The target is HPr from Anaerostipes, a phosphocarrier protein of the bacterial sugar uptake system. Its site combines hydrophobic helix surfaces with flanking loops and a few charged residues.

Target sequence: MKTLSYKIEAPNGLHARPCVSIIALARNSGCSIVLSCRGIEAAAENPIDLMALGAGCGDKISVTVEGPNEESVGEQLLNILETEL

Starting minibinder, 92 residues: GSSSNYPMVDVMLKLKKDGSVIMRDENGRKVTVPKSKLKAEELEEVLKQIKGGEVIERIRMRPPPDEPEDYEEMARLMAEDLIKRIKKALNQ

The binder initially lays its second helix across target A16, V20, P47, I48 and M51, with salt bridges to target R17 and D49. All structures and outcomes here are computed estimates, and none is measured. The parent is the best design so far, and residues belong to the binder unless marked as the target's.

## Design 1

Q: L77, in the second helix, rests against target V20 and P47. Does L77->G give the target a stronger partner than the parent?

A: No, a weaker one is predicted. No reliable pose emerges. Glycine probably costs both hydrophobic packing and helix stability.

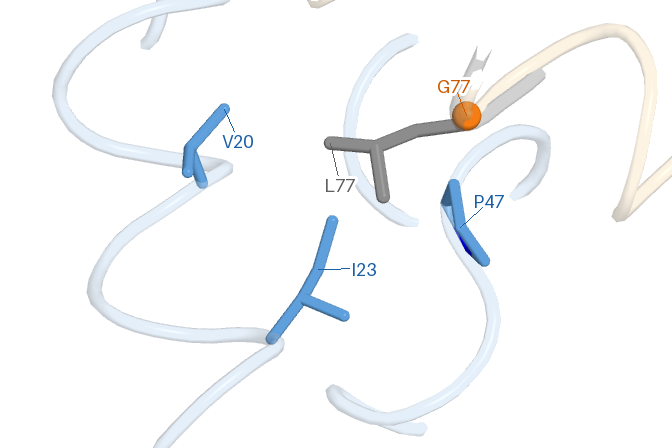
L77->G laid onto the parent's pose near target V20, I23 and P47, with the old side chain gray, the new orange and the target blue. Each close-up shows one of several predicted models, with close polar atoms joined by dashes; only those that persist from model to model count as bonds in the text.

## Design 2

Q: Loop residue P64 has no lasting target contact. Is it true that P64->V leaves binding unaffected?

A: No, predicted binding rises greatly, and this becomes the parent. V64 only grazes target A16, while R62 gains a hydrogen bond to the backbone of target G54. Removing proline may let the loop settle more favorably.

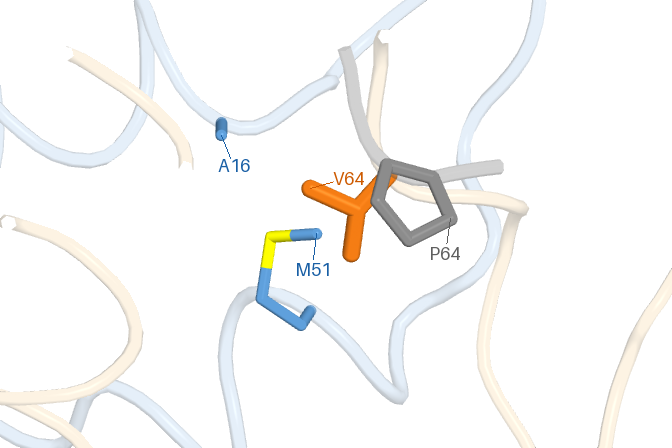
P64->V near target A16 and M51.

## Design 3

Q: Strand residue L13 lies against target I48, which helix residue L82 brushes. Is binding lost with L13->A and L82->F?

A: Yes, predicted binding declines sharply. The pose is uncertain. Alanine may leave a cavity or phenylalanine may crowd its neighbors, but the effects cannot be separated.

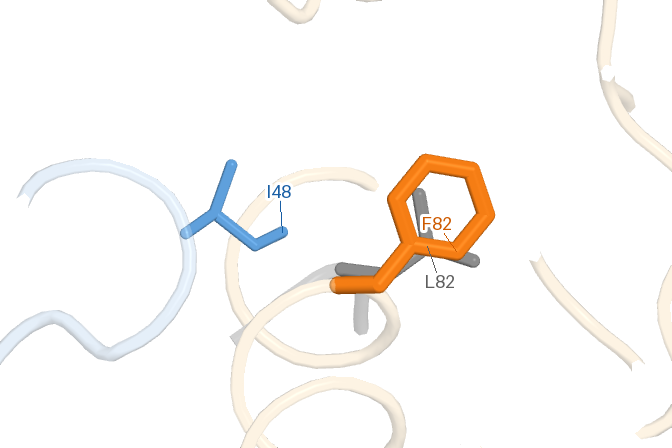
L82->F near target I48.

## Design 4

Q: Strand residue M61 touches target M51, and helix residue M78 touches target P47 and I48. Is binding preserved, improved or reduced following M61->F and M78->L?

A: It is predicted to be preserved, and the parent stays. Both replacements keep these contacts, suggesting room for other hydrophobic shapes.

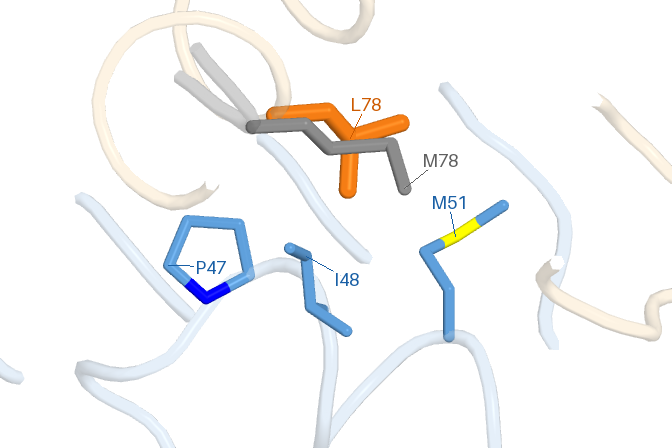
M78->L near target P47, I48 and M51.

## Design 5

Q: Loop residue P65 meets target H15, and helix residue K84 sits near the likewise positive target R27. How does the design with P65->S and K84->T fare?

A: It fares about equally in the prediction and is not kept. S65 skims target H15 and A16, while T84 makes no stable contact. Relieved repulsion might offset lost packing, or neither may matter much.

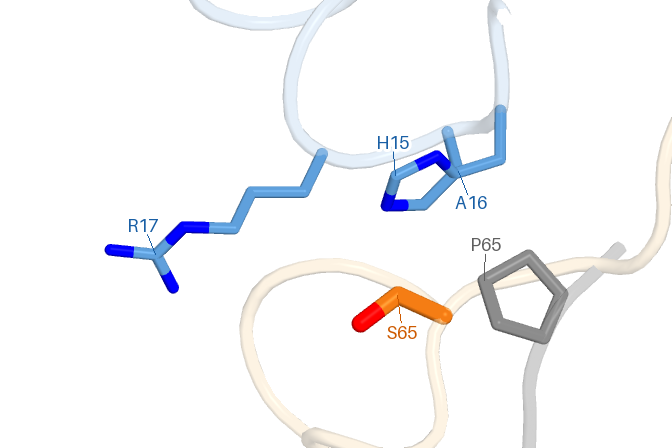
P65->S near target H15, A16 and R17.

## Design 6

Q: Helix residue D70 lies against target R17. Does the D70->P design hold the target more tightly?

A: Seemingly not; its modelled grip loosens. P70 touches target A16 and R17, but lacks the negative charge that presumably suits the arginine.

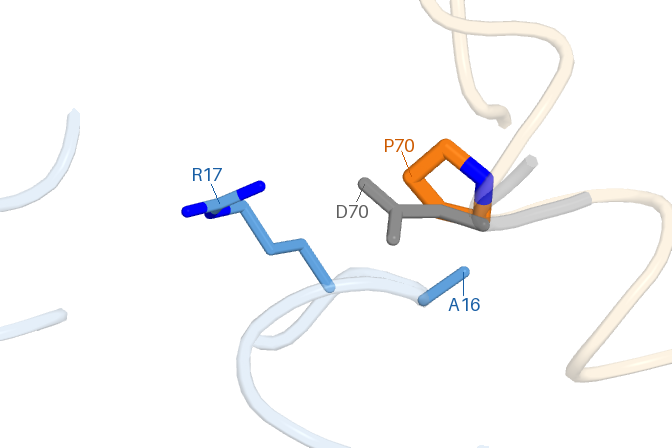
D70->P near target A16 and R17.

## Design 7

Q: Helix residue D81 contacts target N46, P47 and I48, and hydrogen bonds to that isoleucine's backbone. Does D81->L make a stronger partner?

A: No, a much weaker one is predicted. The binder cannot be placed reliably. Leucine's side chain cannot accept a hydrogen bond, so an anchor is probably lost.

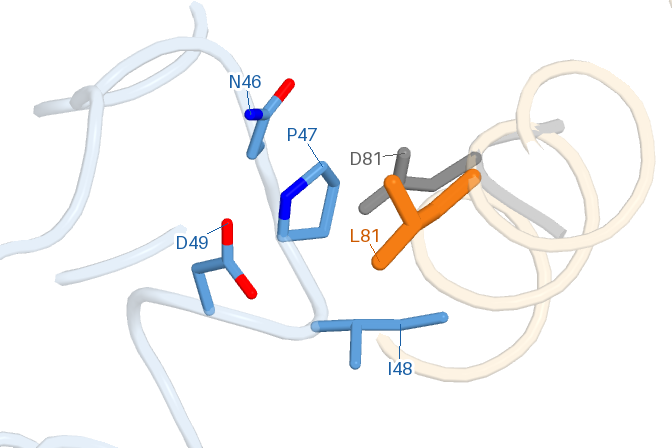
D81->L laid onto the parent's pose near target N46, P47, I48 and D49.

## Design 8

Q: Helix residue M74 nestles against target A16, C19 and M51. Is it true that M74->T leaves binding unaffected?

A: Yes, computed binding is essentially unaffected, and the parent stays. T74 still reaches target A16 and M51, which may suffice. D70 loses contact with target R17, while R62 picks up target H15.

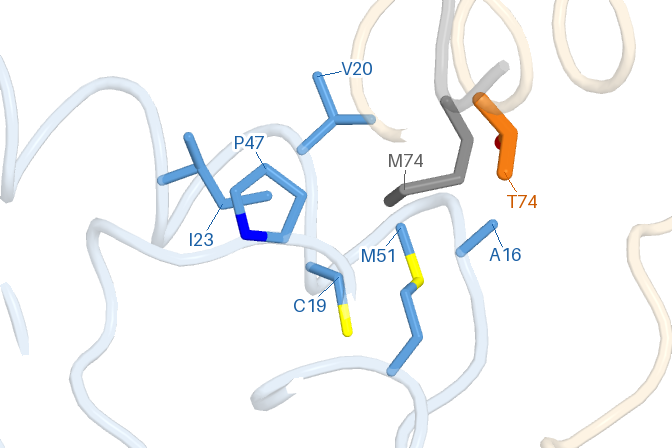
M74->T near target A16, C19 and M51.

## Design 9

Q: Helix residue E73 leans on target V20. Is binding lost with E73->Y?

A: Yes, binding is expected to decline. Y73 still meets target V20, but D70 parts from target R17. That loss is tolerated in design 8, so the contacts give no clear explanation.

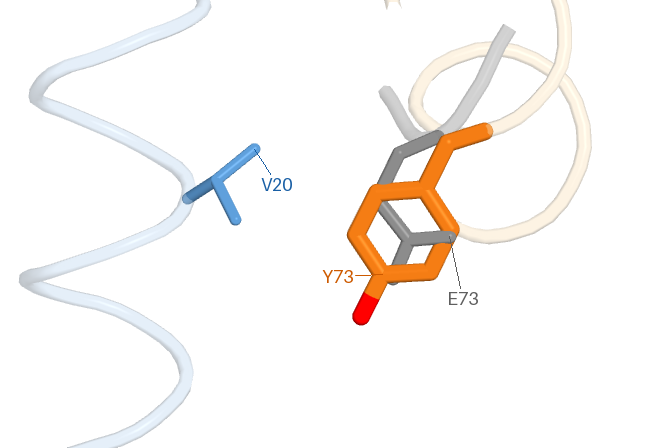
E73->Y near target V20.

## Design 10

Q: Neither strand residue D25 nor loop residue G53 consistently touches the target. Is binding preserved, improved or reduced following D25->G and G53->K?

A: Predicted binding is improved, and both substitutions enter the parent. Neither new residue engages the target, but D66 gains hydrogen bonds to target H15 and the backbone of target A16. The benefit seems indirect and cannot be assigned to either substitution alone.

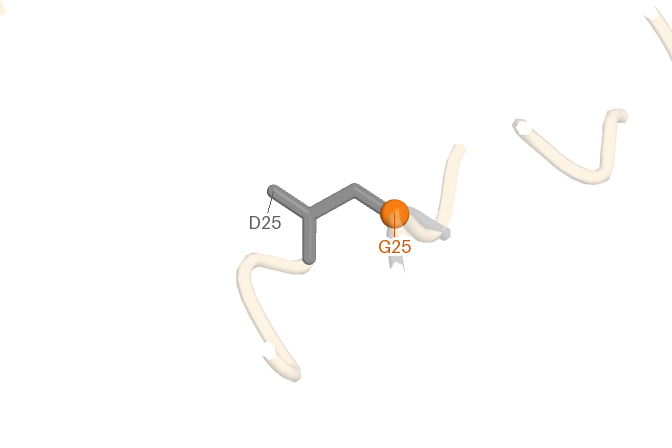
D25->G, with no target residue close enough to draw.

## Design 11

Q: In this parent, D81 touches target P47 and I48 and retains its backbone hydrogen bond. How does D81->L fare here?

A: It is predicted to fare far worse. L81 fits against target N46, P47 and I48 without the hydrogen bond, suggesting that packing cannot replace it.

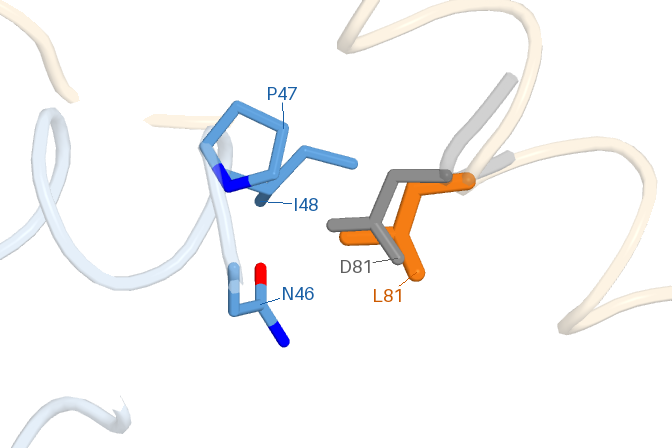
D81->L near target N46, P47 and I48.

## Design 12

Q: D70 still adjoins target R17. Does the D70->Y design hold on more tightly?

A: Seemingly not; its computed grip loosens greatly. Y70 reaches target R17 and V20, but D66 loses its hydrogen bonds to target H15 and A16. Besides removing a charge, the bulky ring may displace the neighboring loop.

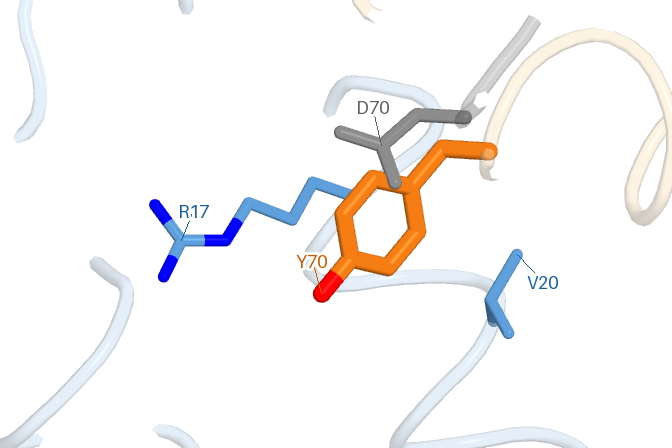
D70->Y near target R17 and V20.

## Design 13

Q: Loop residue S3 grazes target C57, while D66 hydrogen bonds to target H15 and the backbone of target A16 and R17. Do S3->K and D66->F make a stronger partner?

A: No, the prediction is a weaker one. Neither new residue keeps a stable target contact. Losing aspartate's hydrogen bonds is the likelier cause, though S3->K may contribute.

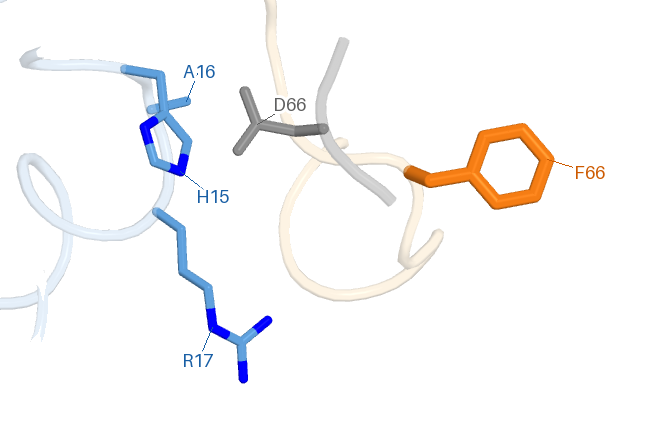
D66->F near target H15, A16 and R17.

## Design 14

Q: Loop residue V64 only brushes target A16. Is it true that V64->M leaves binding unaffected?

A: No, predicted binding rises, and this becomes the parent. M64 settles against target A16 and M51, and M74 gains target P47, although L77 leaves target V20. The longer, flexible side chain probably covers hydrophobic surface beyond valine's reach.

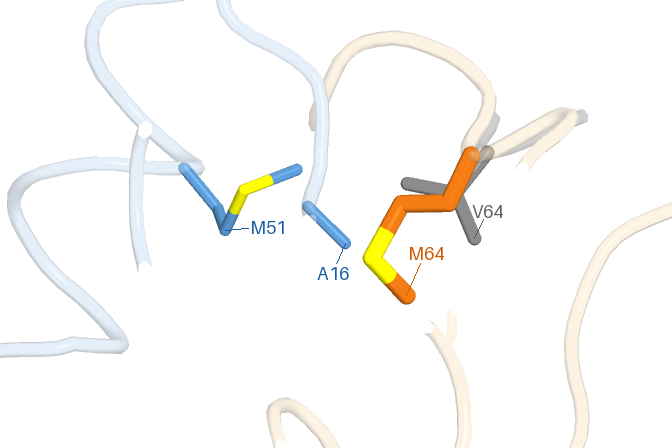
V64->M near target A16 and M51.

## Design 15

Q: Strand residue K30 has no regular target contact, while M64 spans target A16 and M51. Is binding lost with K30->E and M64->V?

A: Yes, modelled binding declines steeply. V64 touches target H15 instead, and E30 stays off the interface. Undoing design 14 probably explains part of the drop, and the charge reversal may add to it.

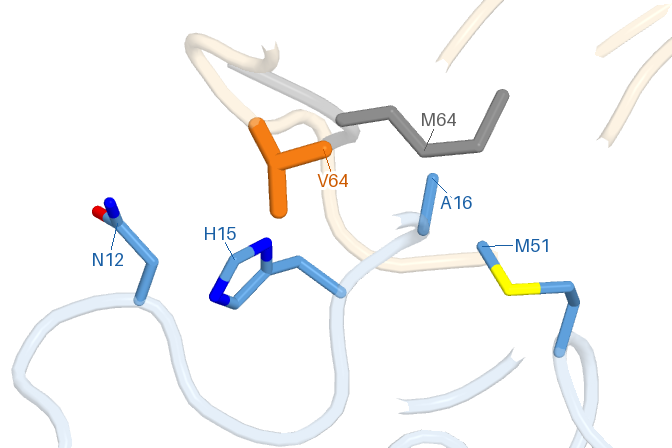
M64->V near target N12, H15, A16 and M51.

## Design 16

Q: With M64 in place, D70 remains against target R17. Is binding preserved, improved or reduced following D70->P?

A: Predicted binding is reduced. P70 contacts target A16 and R17, while D66 loses its hydrogen bond to target H15. Again, aspartate seems to suit this spot better than an uncharged ring.

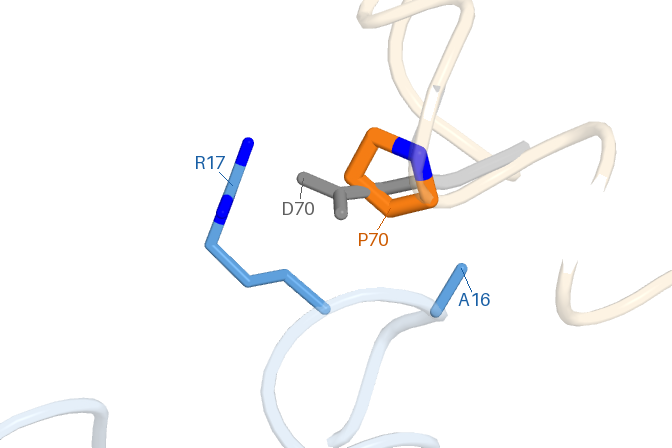
D70->P near target A16 and R17.

## What the target wants

The best overall is design 14, which carries D25->G, G53->K and P64->M. It has a confidently modelled interface and is predicted to bind far better than the start.

Final sequence: GSSSNYPMVDVMLKLKKDGSVIMRGENGRKVTVPKSKLKAEELEEVLKQIKGKEVIERIRMRPMPDEPEDYEEMARLMAEDLIKRIKKALNQ

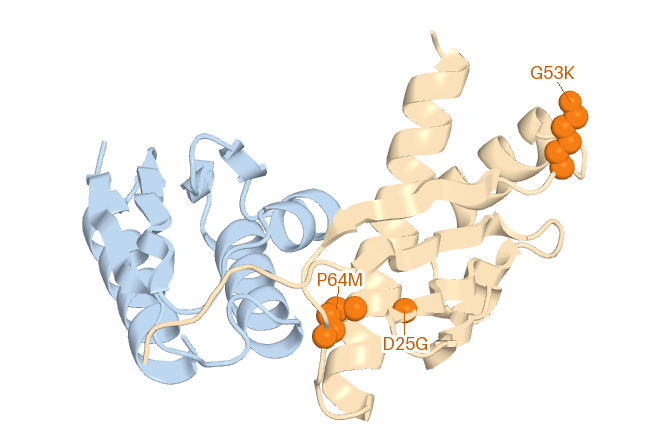
The final complex, with the target pale blue, the binder pale orange and side chains that differ from the start as orange spheres.

The predictions favor a hydrophobic center flanked by aspartates. L13, I59, M61, L77 and M78 cover target P47, I48 and M51, and methionine at binder position 64 extends that cover toward target A16. D81 and D66 offer hydrogen bond acceptors to the target's backbone, while D70 and R85 complement the charges of target R17 and D49. G25 and K53 are favored as a pair, apparently indirectly.

The predictions tolerate T74, F61 with L78, and S65 with T84. They argue against trading the three aspartates for hydrophobic or aromatic residues, stripping L77 to glycine, putting tyrosine at position 73, or pairing A13 with F82 or E30 with V64.